# Nanobody variants against replication factor A protein 3

The site on replication factor A protein 3 from Petrosaviidae poses a mixed chemical problem. Its helices expose leucine and phenylalanine side chains, while the neighboring strands present an arginine and a glutamate. A binder has to cover the greasy surface without leaving buried charges short of partners.

The target sequence is: MDTSSPAAIVNGEILNKFVGRRVRTVVQVQRNEGGMVFGQSTDGHQLTIKSAMDIPVSHFMEVYGIAEHNQTIRAEVCTDFGPNFDAKAFDGLCKLANDKFKHLFL

The starting binder, a nanobody (VHH), is: QLQLVESGGGLVQAGGSMRLSCAASRNIAVDPVGWHRQAPGKQRELVAKIILSVTGYADSVKGRFTISRDNTKNTVYLQMNSLKVEDTAVYYCAAFDSSSETLYWGQGTQVTVSS

This is the structural model for those sequences.
């Protein structure tokens, strides 16, 4: 099994617990501004993504990067998942991945 | 309920290539998906997984197998190259549905590698 150090899968609610660490999350893009994306996490929090690629508004973007203060992530990789993404299922995945089932995802 | 159907298996000569498909009954972009295999007399083993954009592989297939996802078709693929006789097995896809906390399995597809 390839066990590259995967980032923690987080949503907006728990992002602040991971400041300084690599995280993986999904945001729905609300606005693009010169290498920054402002979007909403799957659980409704406003996030700022620095060093992001330009992703169409309303698309869901997976962000892999370093969590910073103030609900901000400095992106290392962004992936466009398009306009159709099950945000509720992602929040469920976050709970399981950061609770007693985390060994199934890492 | 999530339904998964594997296809693409068959007979192939050693050194050859084959692509397996796992078609899902719904969008599975969020769902962790894995390919497993079970050879005769052996336990089922995970050979490849994909979680969002991150892939992982068993050491025995790394560099030869590639897992990928096409979310527009609700399908996950396993591209198998440089096949060996020891890759002979029934290959199953599995997807984890977080809302039901259930791992769903397909029926499997036979891959036979002849020397």
């Amino acid at each position: 099994m390839d066990t590259s150090s995967p980032a923690a899968i987080v949503n907006g609610e728990i992002l602040n617990k991971f400041v300084g660490r690599r995280v993986r999350t999904v945001v729905q893009v609300q606005r693009n501004e010169g290498g920054m994306v402002f979007g909403q996490s799957t659980d409704g929090h406003q996030l700022t993504i620095k060093s992001a690629m330009d992703i169409p508004v309303s698309h869901f973007m997976e962000v892999y990067g370093i969590a910073e203060h103030n609900q901000t992530i400095r992106a290392e990789v962004c992936t466009d998942f398009g306009p159709n993404f099950d945000a509720k299922a992602f929040d469920g995945l976050c709970k399981l991945a950061n609770d007693k089932f985390k060994h199934l995802f890492l | 309920q999530l339904q998964l159907v594997e296809s693409g298996g068959g007979l192939v000569q050693a050194g050859g290539s084959m692509r397996l498909s796992c078609a899902a009954s719904r969008n599975i972009a969020v769902d962790p998906v894995g390919w497993h295999r079970q050879a005769p007399g052996k336990q089922r083993e995970l050979v490849a997984k994909i979680i969002l954009s991150v892939t992982g592989y068993a050491d025995s297939v790394k560099g030869r197998f590639t897992i990928s996802r096409d979310n527009t078709k609700n399908t996950v693929y396993l591209q198998m190259n440089s096949l060996k006789v020891e890759d002979t097995a029934v290959y199953y896809c599995a997807a984890f549905d977080s809302s039901s906390e259930t791992l769903y399995w397909g029926q499997g597809t036979q891959v036979t590698v002849s020397s």

Nothing here has been assayed, and all structures and effects on binding are computed predictions. Residues are numbered sequentially along each chain, without an antibody numbering scheme. The binder's three recognition loops are CDR1, CDR2 and CDR3. Each variant is compared with its parent sequence, the best design up to that point.

## 1. S98→T

Binder S98, in CDR3, hydrogen bonds to the backbone of target A89 and rests against L93. Threonine leaves predicted binding about the same, and the parent sequence is kept. T98 loses the hydrogen bond but touches target L93 and L96, while binder L52 picks up target F90 and L93. The added nonpolar contact may roughly repay the lost bond.

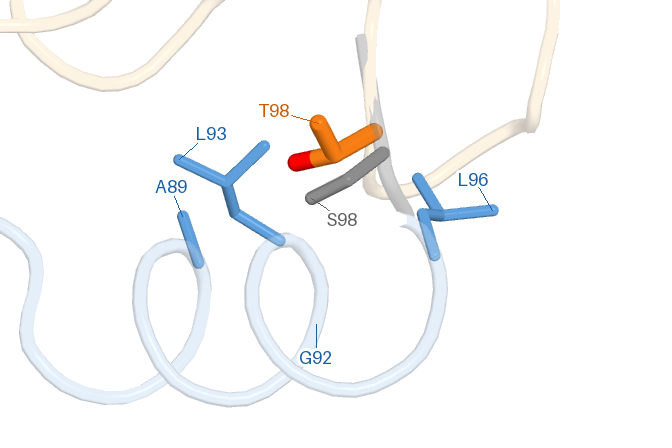
S98→T is shown with the old side chain in gray, the new one in orange, and target A89, G92, L93 and L96 in blue. The close-ups each come from a single predicted structure, whose polar contacts are dashed; the description keeps to bonds found in a majority of the models.

## 2. K49→V and A58→M

In CDR2, binder K49 hydrogen bonds to the backbone of target L106, while binder A58 has no consistent partner. The variant underperforms in silico and is dropped. Its placement on the target is too uncertain to assign contacts. Valine cannot replace lysine's hydrogen bond, which is a plausible cost, although the methionine may also contribute.

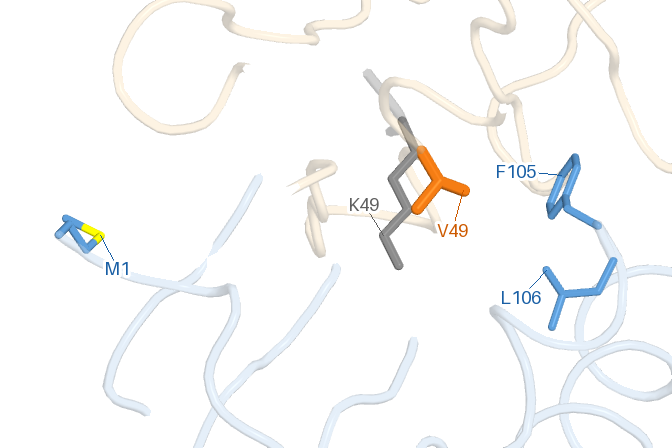
K49→V is shown with target M1, F105 and L106.

## 3. A29→E and F96→A

Binder A29 in CDR1 touches target F85, and binder F96 in CDR3 lies against target L96 and F105. Together the substitutions are predicted to weaken binding, so neither is kept. No reliable pose emerges. A carboxylate beside an aromatic surface and the loss of a large hydrophobic ring could each be responsible.

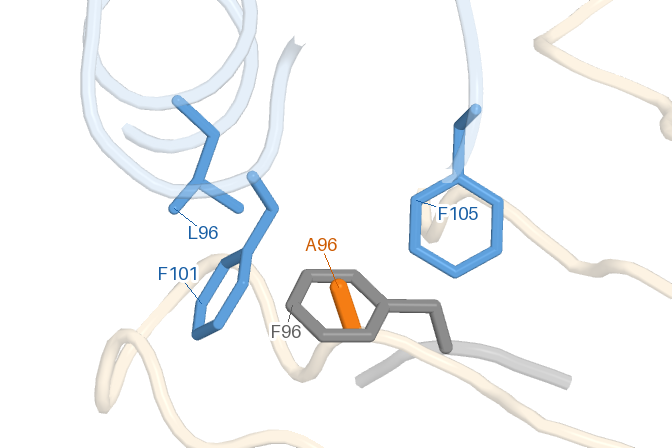
F96→A is shown with target L96, F101 and F105.

## 4. L52→W

Binder L52, in CDR2, sits against E62 and F81 on the target's strands. Predicted binding is weaker with tryptophan, and leucine stays. The variant cannot be placed with confidence, so the cause is uncertain, but a rigid indole may be too large for the space that leucine occupies.

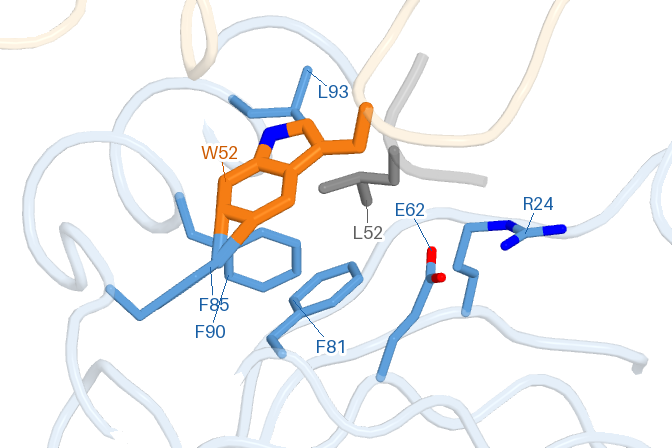
L52→W is shown among target R24, E62, F81, F85, F90 and L93.

## 5. S53→D and F96→V

Binder S53 in CDR2 hydrogen bonds to target E62 through both backbone and side chain, while binder F96 covers target L96 and F105. This pair underperforms in silico and is set aside. There is no dependable structure to inspect. Aspartate would probably repel target E62, and valine may be too short to reach the ring's former partners, but the effects cannot be separated.

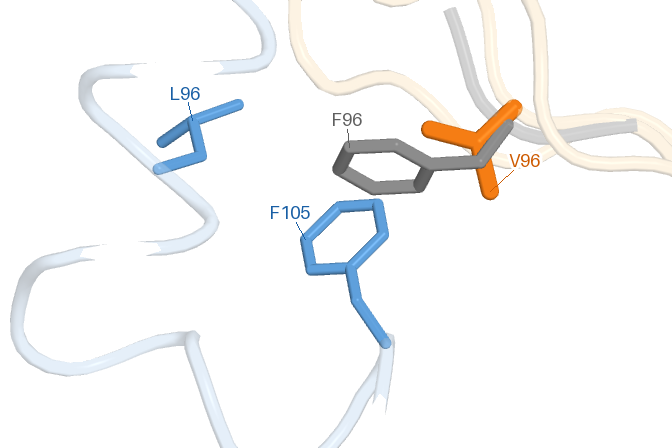
F96→V is overlaid on the parent's pose beside target L96 and F105.

## 6. A29→L

The methyl group of binder A29 contacts F85 in a target loop. Leucine is predicted to strengthen binding, and L29 joins the parent sequence. It keeps target F85 and also reaches F81. Elsewhere, binder L52 exchanges its contact with target E62 for one with F90, and binder S98 eases away from target L93. The likely benefit is that a longer nonpolar side chain spans neighboring aromatic rings that alanine cannot bridge.

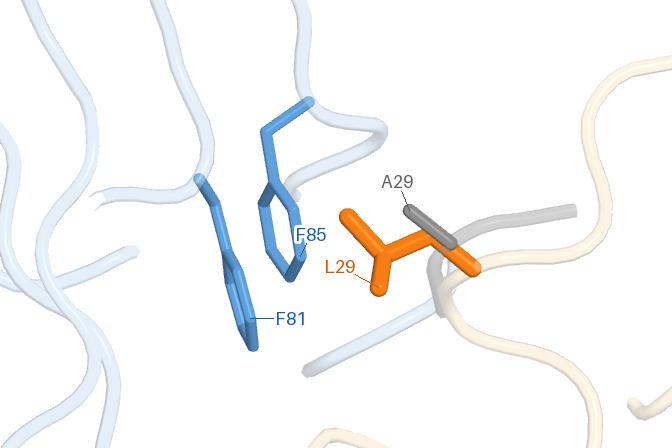
A29→L is shown with target F81 and F85.

## 7. L29→I and V30→R

In CDR1, binder L29 touches target F81 and F85, and binder V30 nestles against target F85, A89 and F90. Predicted binding is weaker after the double substitution, which is not retained. The binder shifts, leaving I29 without a steady contact, while R30 touches target A89 and forms a salt bridge with D86. Binder P32 and H36 gain contacts on the target's helices, but CDR2 loses interactions with target F81 and R24. The new salt bridge apparently fails to make up for the lost aromatic packing and the disturbance to CDR2.

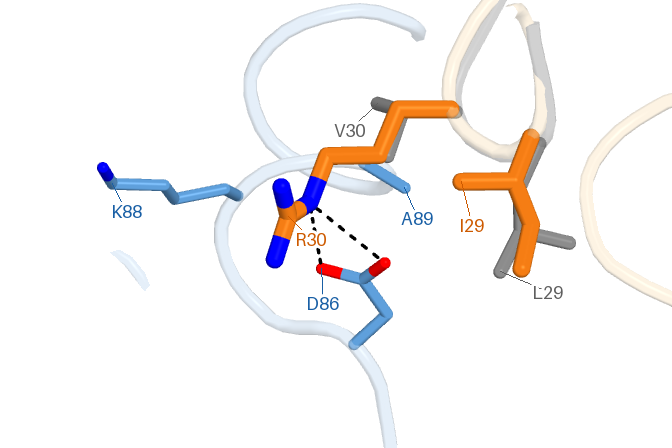
V30→R and L29→I are shown near target D86, K88 and A89, with the parent binder overlaid on the new pose.

## 8. P32→F and S53→W

Binder P32 in CDR1 lies against target L93 and F105, and in this parent S53 hydrogen bonds to target R24 and E62. The variant underperforms by a wide margin in silico and is discarded. Its binding geometry is unresolved. Both substitutions put large rings where small residues sit, so crowding is plausible, and tryptophan also removes the hydroxyl that serves the target's charged pair.

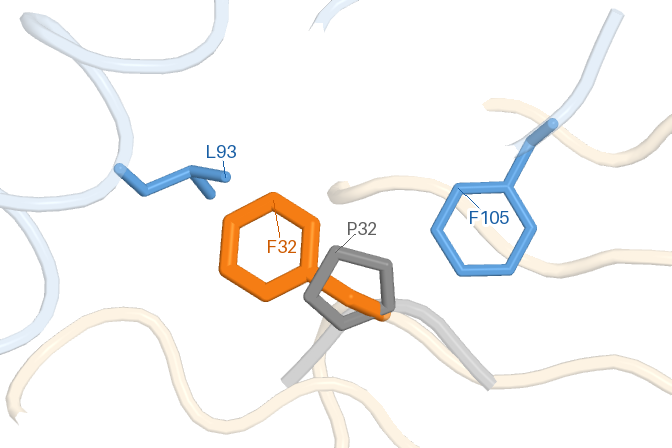
P32→F is overlaid on the parent's pose beside target L93 and F105.

## 9. T55→I and S98→V

Binder T55 in CDR2 only grazes target S4, and binder S98 now makes just glancing contact with target A89, G92, L93 and L96. Predicted binding is much stronger, and both substitutions enter the parent sequence. V98 settles against target G92 and L93, whereas I55 has no steady partner. Binder S53 loses its bond to target R24, and binder F96 leaves target L96.

Glycine leaves a hollow on a helix surface that valine could fill. Threonine has a similar shape but brings no predicted gain in variant 1, so being fully nonpolar may matter here. Still, no variant separates V98 from I55.

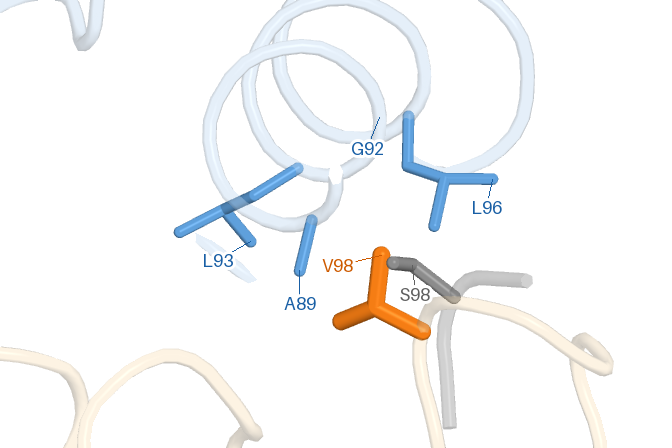
S98→V is shown with target A89, G92, L93 and L96.

## 10. P32→L and I51→Y

Binder P32 contacts target L93 and F105, and binder I51 in CDR2 also leans on F105. The variant performs about as well as its parent in silico and is not carried forward. L32 touches target L104 and F105, while Y51 meets target I9 and F105 and hydrogen bonds to the latter's backbone. Binder K49 gains a bond to the target L104 backbone, F96 reaches target F101, and V98 trades target G92 for A89. These contacts do not explain why the result is only level.

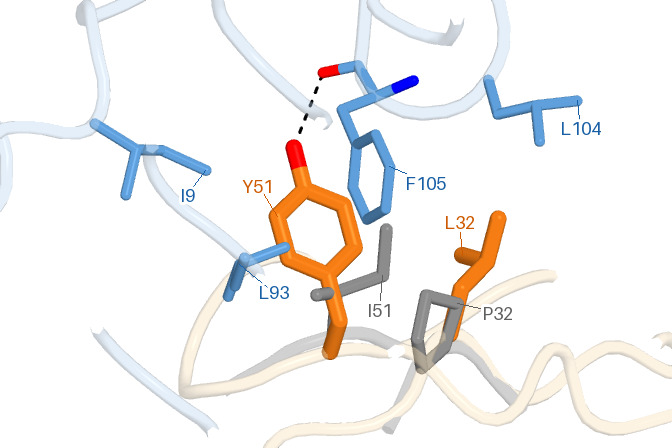
I51→Y and P32→L are shown with target I9, L93, L104 and F105.

## 11. I51→V and S53→T

Binder I51 touches target F105, and binder S53 bonds to target E62 through its backbone and hydroxyl. The pair outperforms the parent sequence in silico, and both substitutions are adopted. V51 now contacts target L93. T53 keeps the bonds to target E62, adds others to T3 and R24, and fits against E62, T79 and F81. The backbone of binder I55 also bonds to target S4.

Threonine seems suited to this boundary, offering a hydroxyl to the charged residues and a methyl to the adjoining surface. The smaller residue at position 51 may share the credit.

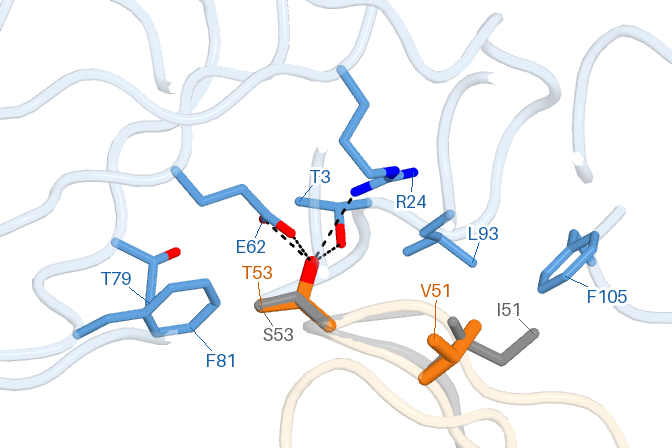
S53→T and I51→V are shown with target T3, R24, E62, T79, F81, L93 and F105.

## 12. L29→W and T53→K

Binder L29 spans target F81 and F85, while binder T53 hydrogen bonds with target T3, R24 and E62. These substitutions are predicted to weaken binding greatly, and the parent stands. No trustworthy pose is available. Although lysine could in principle pair with target E62, it lacks the hydroxyl and brings a long, positive side chain near R24. Tryptophan may add crowding in CDR1.

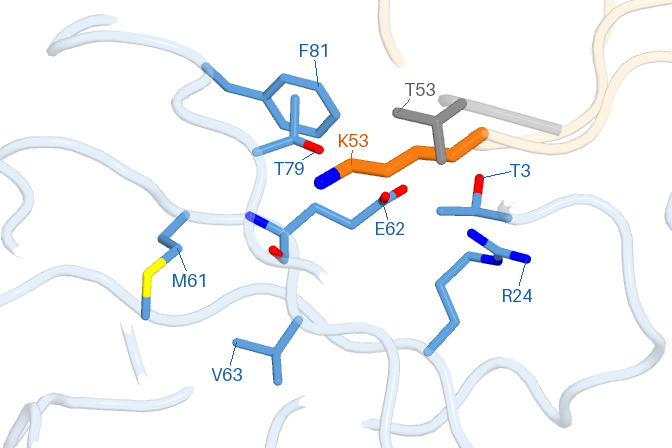
T53→K is overlaid on the parent's pose among target residues including T3, R24, E62, T79 and F81.

## 13. V51→L and T53→A

Binder V51 rests on target L93, and the hydroxyl of binder T53 engages target T3, R24 and E62. Predicted binding is far weaker, so neither substitution is kept. The pose shifts, with L51 touching target L93 and F105. A53 still contacts target T79 and F81, but its only hydrogen bonding is from its backbone to E62. Binder P32 and L52 lose target L93, and I55 loses target S4. Removing the hydroxyl is a likely cost, though the larger leucine could also displace the loop.

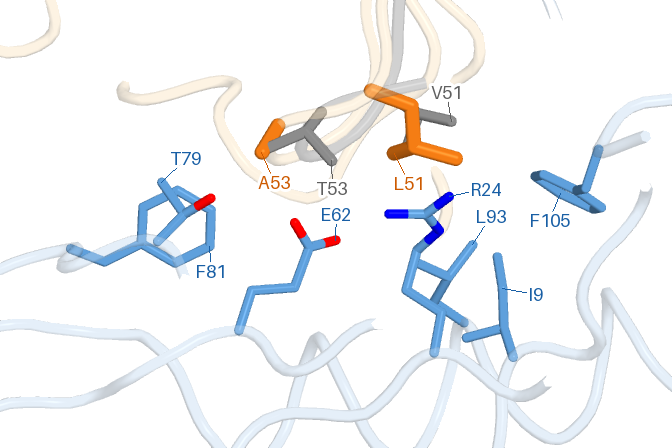
T53→A and V51→L are shown with target I9, R24, E62, T79, F81, L93 and F105.

## 14. V30→I

Binder V30 now sits among target F85, A89, F90 and L93. Isoleucine, only one carbon larger, underperforms in silico, and valine remains. I30 keeps target F85 and A89 but loses F90 and L93, and binder P32 also parts from L93. This suggests a snug recess in which extra bulk props CDR1 away from the helix.

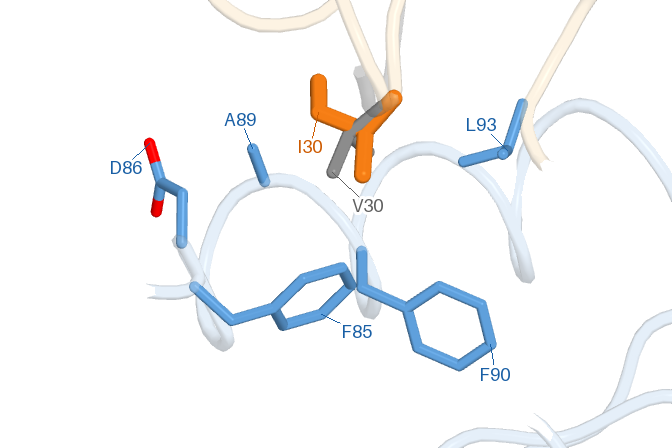
V30→I is shown with target F85, D86, A89, F90 and L93.

## 15. V30→I and V54→Y

Binder V30 contacts target F85, A89, F90 and L93, while binder V54 in CDR2 lies along target R24. The combination is predicted to weaken binding and is not adopted. I30 exchanges target F90 for D86, Y54 touches target S4 instead of R24, and binder L52 gains contact with that arginine. Since V30→I underperforms alone, it could account for the result, leaving tyrosine's own effect unclear.

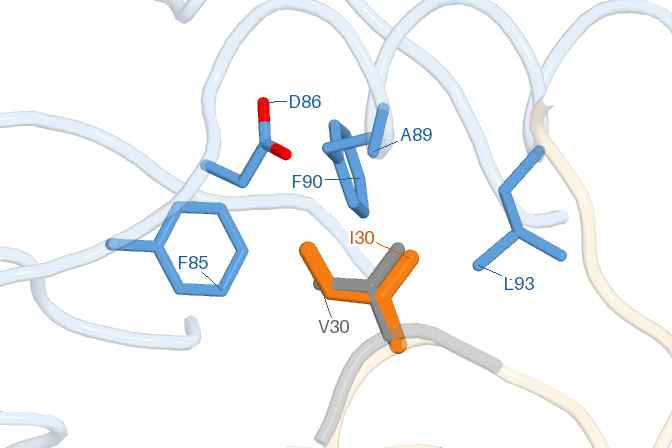
The V30→I substitution of this pair is shown with target F85, D86, A89, F90 and L93.

## 16. V30→I and P32→N

Binder V30 occupies the same recess beside target F85 and F90, and binder P32 touches target L93 and F105. With both replaced, predicted binding is much weaker, and the parent sequence is retained. I30 keeps target A89, F90 and L93 but loses F85. N32 gives up proline's contacts for a hydrogen bond to the target L104 backbone, and binder V51 gains target F105. The drop exceeds that of V30→I alone, suggesting that asparagine is a poor replacement for compact nonpolar packing.

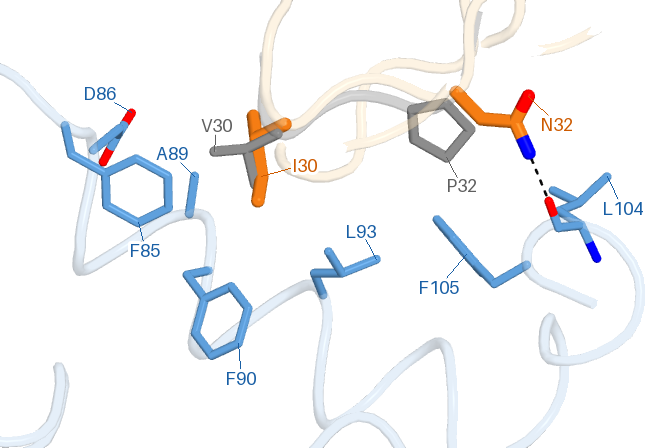
V30→I and P32→N are shown with target F85, A89, F90, L93, L104 and F105.

## What the target wants from a binder

The best design carries A29→L, I51→V, S53→T, T55→I and S98→V. It far outperforms the start in silico, and its interface is modelled with confidence.

Its sequence is: QLQLVESGGGLVQAGGSMRLSCAASRNILVDPVGWHRQAPGKQRELVAKIVLTVIGYADSVKGRFTISRDNTKNTVYLQMNSLKVEDTAVYYCAAFDVSSETLYWGQGTQVTVSS

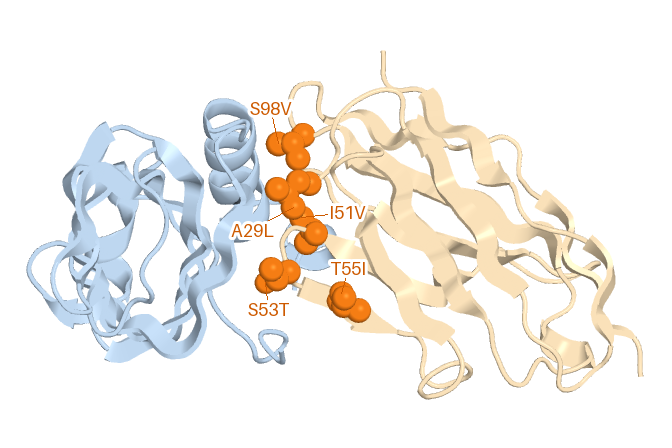
The final complex is shown with the target in pale blue, the binder in pale orange, and the side chains that differ from the start as orange spheres.

The predictions favor closely sized aliphatic side chains over the target's hydrophobic surface. In the binder's CDR1, that means leucine at 29 to span target F81 and F85, valine at 30 for the recess by target F90, and proline at 32 against target L93 and F105. Binder L52 covers target F81, F85, F90 and L93, with binder V51 and V98 also converging on L93. Binder F96 supplies a ring against target L104.

At the polar edge, the predictions favor a small hydroxyl-bearing residue at binder position 53, with threonine engaging target T3, R24 and E62. Beside it, binder V54 rests on target R24 and the I55 backbone bonds to target S4. The support for V51, T53, I55 and V98 comes from paired substitutions, so their individual shares remain uncertain.

The clearest things to avoid are isoleucine at binder position 30 and tryptophan at 52. Paired substitutions also argue against charge at 29, 30 or 53, large rings at 29, 32 or 53, asparagine at 32, and a small residue at 96. A new salt bridge or hydrogen bond is not expected to strengthen binding when it comes at the expense of this close nonpolar fit.